How does a small helical protein grip a surface of strands and loops where greasy side chains, exposed backbone and charged groups lie side by side? Burying the greasy parts is favorable, but any polar group covered along the way loses its water and needs a new partner. We meet this problem on archaeal ribonuclease P protein component 1, part of the enzyme that trims precursor tRNA.

Our target is: MEGKCYKITKENVLAHELIGLKTSVIESTDPKRVGVKGIILDETQKTFIINSSGVKKIIPKKECVFEFDLNGEKVLIEGKKILKRSEERTKDYRG

Our starting binder, 63 residues long, is: QSDEERLARAYDELLREFRRTGDGRAVREAFIRFLERNPEFADDDAASPYFRELIRAIREAQQ

Predicted starting complex, target first:
Amino acid sequence: MEGKCYKITKENVLAHELIGLKTSVIESTDPKRVGVKGIILDETQKTFIINSSGVKKIIPKKECVFEFDLNGEKVLIEGKKILKRSEERTKDYRG
Amino acid sequence: QSDEERLARAYDELLREFRRTGDGRAVREAFIRFLERNPEFADDDAASPYFRELIRAIREAQQ
Repeated sequence: MEGKCYKITKENVLAHELIGLKTSVIESTDPKRVGVKGIILDETQKTFIINSSGVKKIIPKKECVFEFDLNGEKVLIEGKKILKRSEERTKDYRG
Repeated sequence: QSDEERLARAYDELLREFRRTGDGRAVREAFIRFLERNPEFADDDAASPYFRELIRAIREAQQ
């Protein structure tokens, strides 16, 4: 099953720096992670570190679907599609 | 005054500190602590542009 179609292209989003963007976990294998939202403080190969209401939360990418609100448009990204660090993604996608 | 003006001031101070010391890690950590101490900004769109701009400035100086 291919990934979801986004209003912004997958390559465009993947070429952007994700640190500093707001995101929300809308799906996860751990239901306690659903609804976690905030600013991405840092990113590892397998996780986002999110500042949710002043608390750092480590969110595994692989098990979650993330929503980003970009200029009023909602973009969904499956975390298993972004298992590289932002530096490696932006290098791959001209960023 | 306004929340956005508090953010802008914090950003300006940290950017000046970065330009004075060159210590991007310390300045980034300081902004993260500011966000932790002011949780209303963590869920708000207002802080995101300032954090992204600070990160960009630090990375440009290292290239």

All the structures and outcomes here are computational predictions, and none has been measured in an experiment. Each variant is compared with the template, the best design so far. The replacements are always in the binder.

## Variant 1: E36L and A42S

We begin with Glu36 in helix 2 and Ala42 in the following loop. Neither has contacts we can assign, since the starting binder has no reliable placement on the target. The predicted effect of the pair is much stronger binding.

Leu36 lies against the target's Leu41, Asn51, Gly54, Val55 and Lys56. Ser42 touches the target's Asn51 and hydrogen-bonds to its Ser53 backbone. A greasy anchor and a small polar partner plausibly suit this surface, though we cannot divide the credit. Both enter the template.

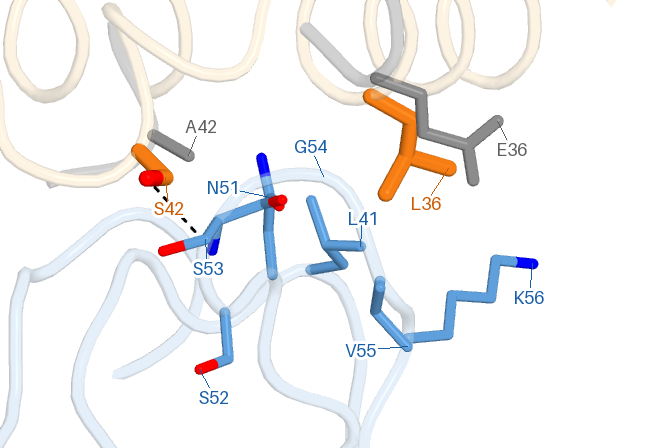
E36L and A42S near the target's Leu41, Asn51 and Ser53, with old side chains gray, new ones orange and target residues blue. These views use one predicted model apiece and draw its polar contacts as dashes; only those that persist from model to model count as bonds in the text.

## Variant 2: R28K and D43N

Arg28, in helix 2, forms a salt bridge with the target's Asp42 and a hydrogen bond to its Leu41 backbone. Asp43, in the loop, pairs with the target's Lys22 and Lys37, and also bonds to Lys22 through its backbone. Following these replacements, the complex is predicted to be far less stable.

The binder loses its defined position. Lysine offers fewer hydrogen bonds than arginine, and asparagine has no charge, so either could be responsible.

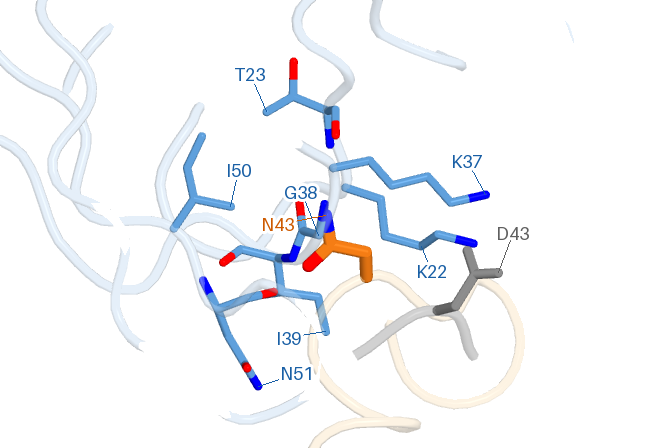
D43N laid onto the template's pose, near the target's Lys22 and Lys37.

## Variant 3: I32L and R59E

Ile32, in helix 2, rests on the target's Leu41, while Arg59, in helix 3, has no lasting contact. The modeled complex suggests that this pair greatly loosens binding.

No dependable arrangement emerges. Altered branching might spoil the packing, or the charge reversal might be enough.

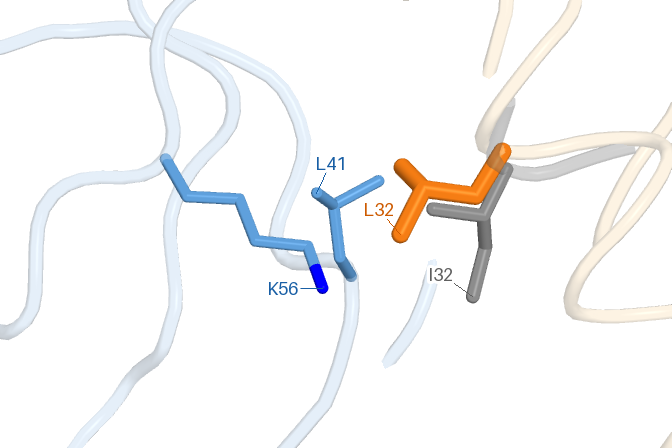
I32L laid onto the template's pose, near the target's Leu41 and Lys56.

## Variant 4: D43N

Now we replace only Asp43, the partner of the target's Lys22 and Lys37. The expected effect is much weaker binding.

Again the model cannot place the binder with confidence. Asparagine keeps the shape but cannot form salt bridges, so this particular template appears to depend on that charge.

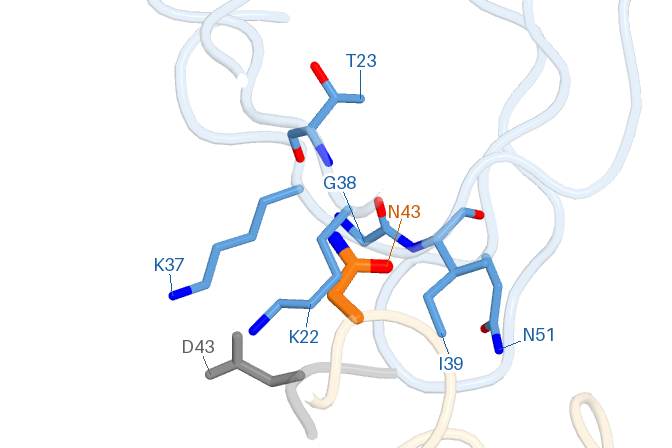
D43N laid onto the template's pose, beside the target's Lys22, Lys37 and Gly38.

## Variant 5: L35F and A47I

Leu35, in helix 2, grazes the target's Leu41 and Asn51, and Ala47, in helix 3, grazes its Ile39. With both enlarged, the complex is expected to be much less stable.

There is no trustworthy structure to inspect. Perhaps these light contacts leave little room for extra bulk.

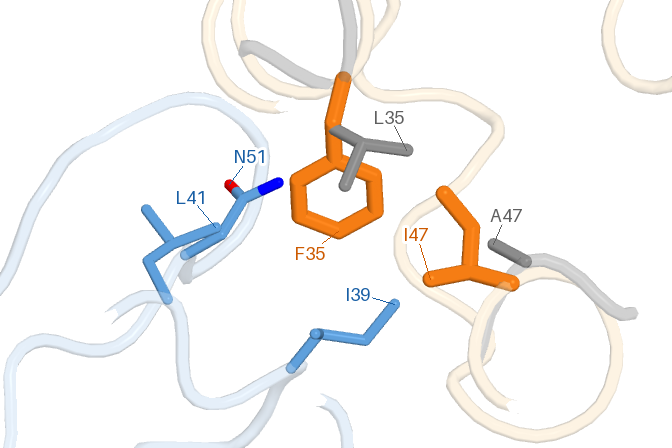
L35F and A47I laid onto the template's pose, near the target's Ile39, Leu41 and Asn51.

## Variant 6: F51I and R52F

In helix 3, Phe51 covers the target's Ile19, Gly20, Ile39 and Leu41. Arg52 lies on the target's Gly20 and Leu21 and hydrogen-bonds to the backbone of its Glu17 and Ile19. The modeled complex points to far looser binding with these replacements.

The placement becomes uncertain. Isoleucine lacks the ring's broad face, and a phenylalanine side chain cannot donate hydrogen bonds. Either loss could matter.

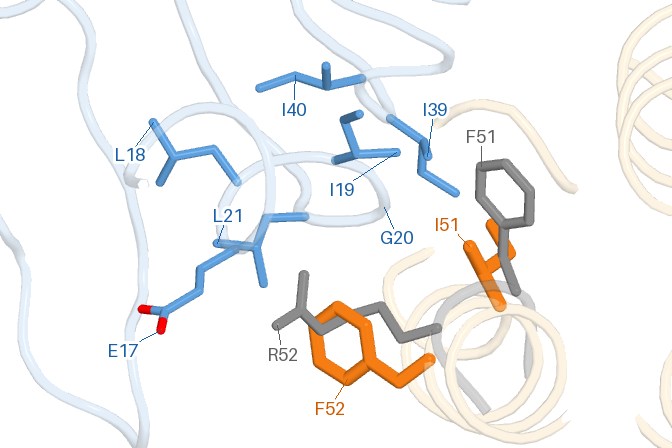
F51I and R52F laid onto the template's pose, near the target's Glu17, Ile19, Gly20 and Ile39.

## Variant 7: R59E

Here we reverse only the charge of Arg59, which has no persistent partner on the target. Binding is predicted to become much weaker.

Glu59 sits near the target's Glu17, suggesting repulsion. Elsewhere, the binder's Pro39 leaves the target's Gly54, and its Asp43 loses the salt bridge to Lys37. So a residue without a steady contact can still matter. This replacement could also account for variant 3, leaving I32L unjudged.

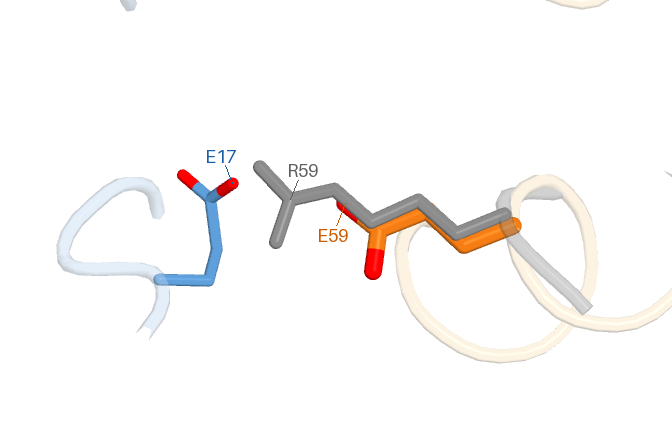
R59E near the target's Glu17, with the old binder laid onto the new pose.

## Variant 8: D44N and A47P

Asp44, in the loop, brushes the target's Lys22, and Ala47 brushes its Ile39. Following the two replacements, the predicted complex is far less stable.

No clear binding position survives. Proline may distort the start of helix 3, but we cannot separate that from the change at position 44.

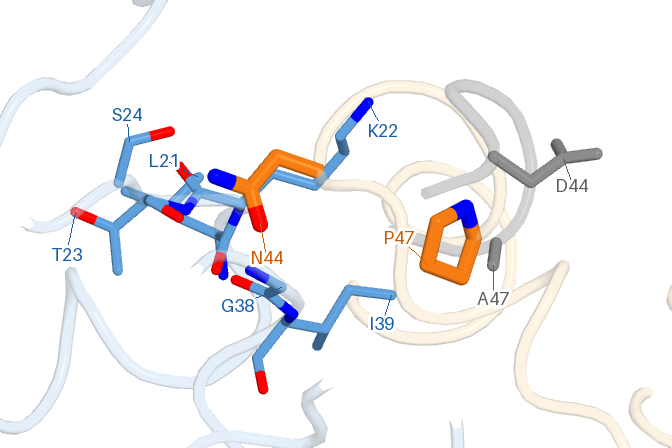
D44N and A47P laid onto the template's pose, near the target's Lys22 and Ile39.

## Variant 9: A47E

This time Ala47, with its light touch on the target's Ile39, is replaced alone. The computed result suggests that glutamate loosens binding greatly.

The binder again has no settled position. A longer, charged side chain probably fits poorly beside that greasy isoleucine.

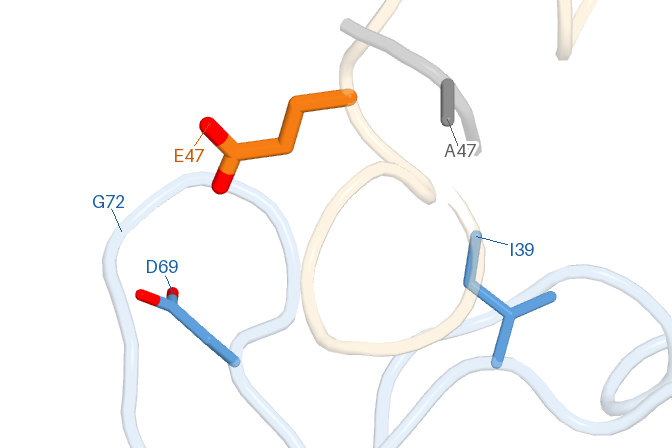
A47E laid onto the template's pose, near the target's Ile39, Asp69 and Gly72.

## Variant 10: L36I and D45F

Leu36 occupies the patch formed by the target's Leu41, Asn51 and Gly54 through Lys56. Asp45, in helix 3, forms a salt bridge with the target's Lys22. The predicted effect of replacing both is much weaker binding.

We get no credible placement. Isoleucine branches closer to the backbone and may fit worse, while phenylalanine gives up a charge pair. Their effects remain entangled.

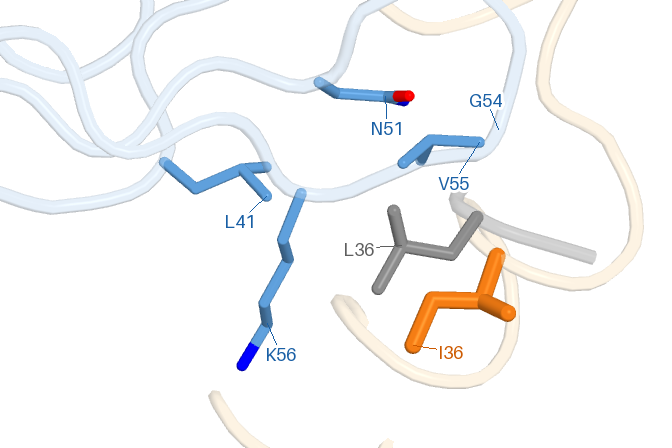
L36I laid onto the template's pose, near the target's Leu41, Asn51 and Val55.

## Variant 11: D43F and S48T

Asp43 engages the target's Lys22 and Lys37, and Ser48, in helix 3, hydrogen-bonds to its Gly20 backbone. After these replacements, the complex is computed to be much less stable.

The binding geometry is unresolved. Losing the charge at position 43 could suffice on this template, as in variant 4, so we learn little about threonine's extra methyl group.

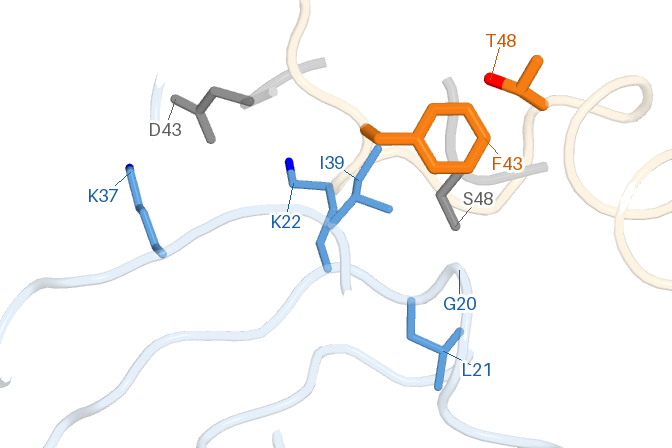
D43F and S48T laid onto the template's pose, near the target's Gly20, Lys22 and Lys37.

## Variant 12: E40R and S42A

In the loop, Glu40 makes no regular contact, whereas Ser42 touches the target's Asn51 and bonds to its Ser53 backbone. The modeled complex suggests that this pair loosens binding substantially.

Arg40 finds no partner. Ala42 still touches Asn51 but loses the hydrogen bond, and the binder's Pro39 lifts off the target's Gly54. The missing hydroxyl is the natural suspect, although it is not tested alone.

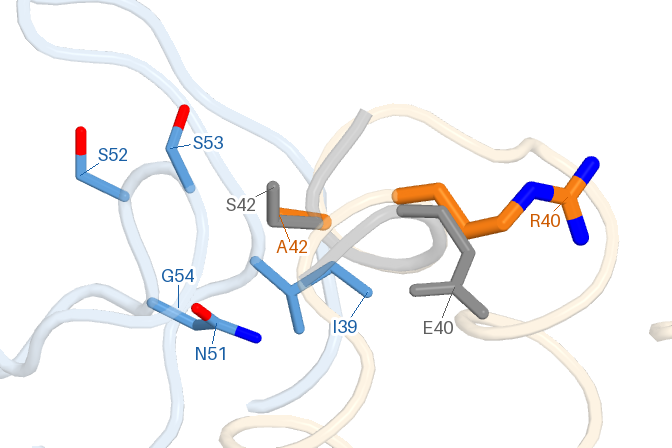
E40R and S42A near the target's Asn51, Ser53 and Gly54.

## Variant 13: D44S

We return to Asp44, which only skims the target's Lys22. The expected effect of serine here is stronger binding.

Ser44 lightly touches the target's Lys22 and Ile39. The clearer change is at the binder's Ser42, which gains a backbone-to-backbone hydrogen bond with the target's Ile39 and packs against its Ser53. A smaller, neutral residue may let the loop settle closer. D44S joins the template.

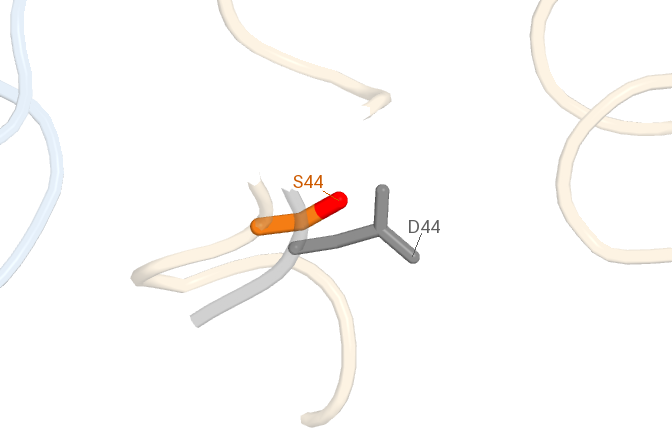
D44S, with the old binder laid onto the new pose and no target residue close enough to draw.

## Variant 14: L35Q and A47Q

Leu35 has marginal contact with the target's Leu41 and Asn51, as does Ala47 with its Ile39. With glutamine at both positions, the complex is predicted to be far less stable.

The model offers no firm placement. Polar amides may be unwelcome beside these greasy residues. Every variant that changes Ala47 has fared badly, though only A47E isolates that position.

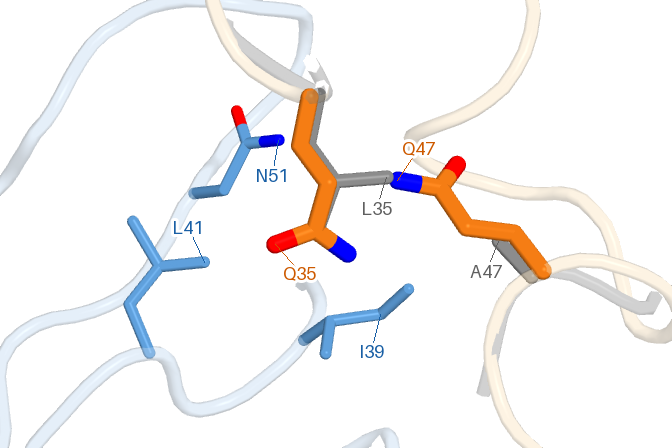
L35Q and A47Q near the target's Ile39, Leu41 and Asn51.

## Variant 15: D43N and P49A

In the current template, Asp43 keeps its backbone hydrogen bond to the target's Lys22 but forms a salt bridge only with Lys37. Pro49, in helix 3, has no consistent contact. The modeled complex suggests that the two replacements tighten binding.

Asn43 gives up those interactions and rests on the target's Gly38, while Ala49 still has no steady partner. The binder's Arg28 now packs against the target's Ile19, and its Ser48 against Lys22 and Ile39.

Why does this differ from variant 4? Ser44, Ala49 or both may reposition the loop and helix so that the charge becomes dispensable. We cannot say that Asn43 itself helps. Both replacements enter the template.

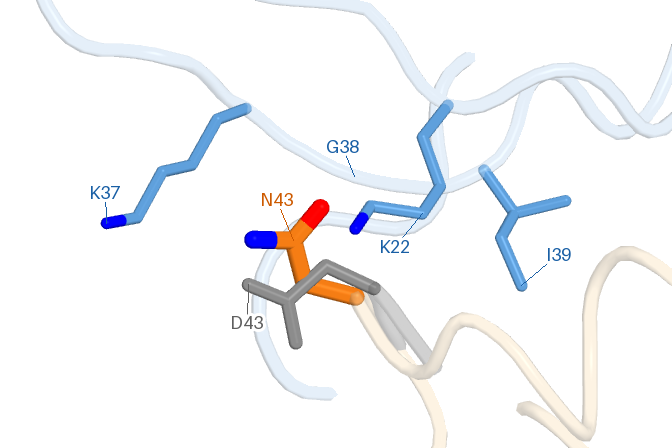
D43N near the target's Lys22, Lys37, Gly38 and Ile39.

## Variant 16: E40R

We now replace only Glu40, the loop residue without a stable target contact. Binding is predicted to be neither stronger nor weaker.

Arg40 also has no lasting partner, and the binder's Arg28 loses its contact with the target's Ile19. We keep the template. This tolerance points toward S42A as the problem in variant 12, although the template has changed since then.

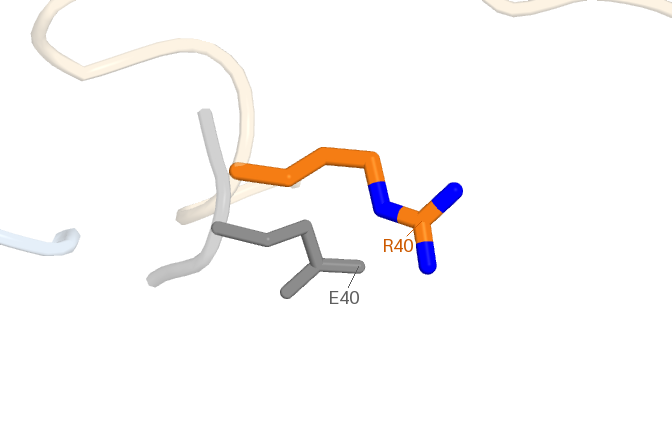
E40R, with no target residue close enough to draw.

## What this target wants

The best design is variant 15, carrying E36L, A42S, D43N, D44S and P49A. It has a confidently modeled interface and is predicted to bind far better than the starting binder.

Its sequence is: QSDEERLARAYDELLREFRRTGDGRAVREAFIRFLLRNPEFSNSDAASAYFRELIRAIREAQQ

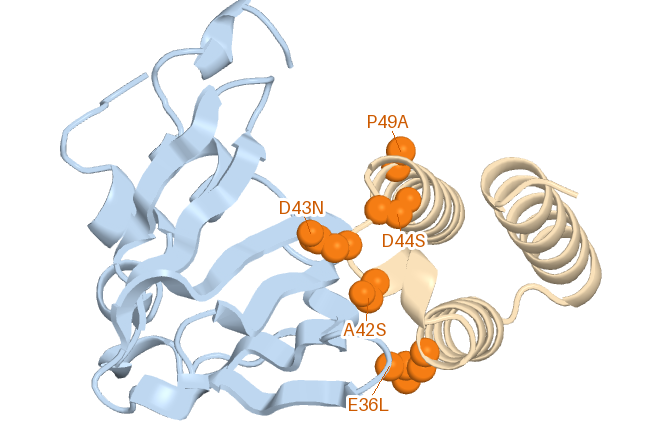
The final complex, with the target pale blue, the binder pale orange and side chains that differ from the start as orange spheres.

The predictions favor a hydrophobic center, with the binder's Ile32, Leu36, Phe51 and Ile55 covering the patch around the target's Ile19, Ile39, Leu41 and Val55. Around it, they favor hydrogen bonds to the target's backbone, from the small Ser42 and Ser48 and the long Arg52. Complementary charges complete the interface: the binder's Arg28, Asp45 and Arg59 pair with the target's Asp42, Lys22 and Glu17, respectively. Many of these preferences rest on modeled contacts and paired replacements, so their individual weights are uncertain.

In the loop, the models favor Pro39 against the target's Ser53 and Gly54, and serine over aspartate at position 44. They argue against glutamate at binder positions 47 and 59 and, less directly, against enlarging Ala47 or removing the Ser42 hydroxyl. Neutralizing Asp43 looks acceptable only alongside Ser44 and Ala49, so judge a replacement there together with its neighbors.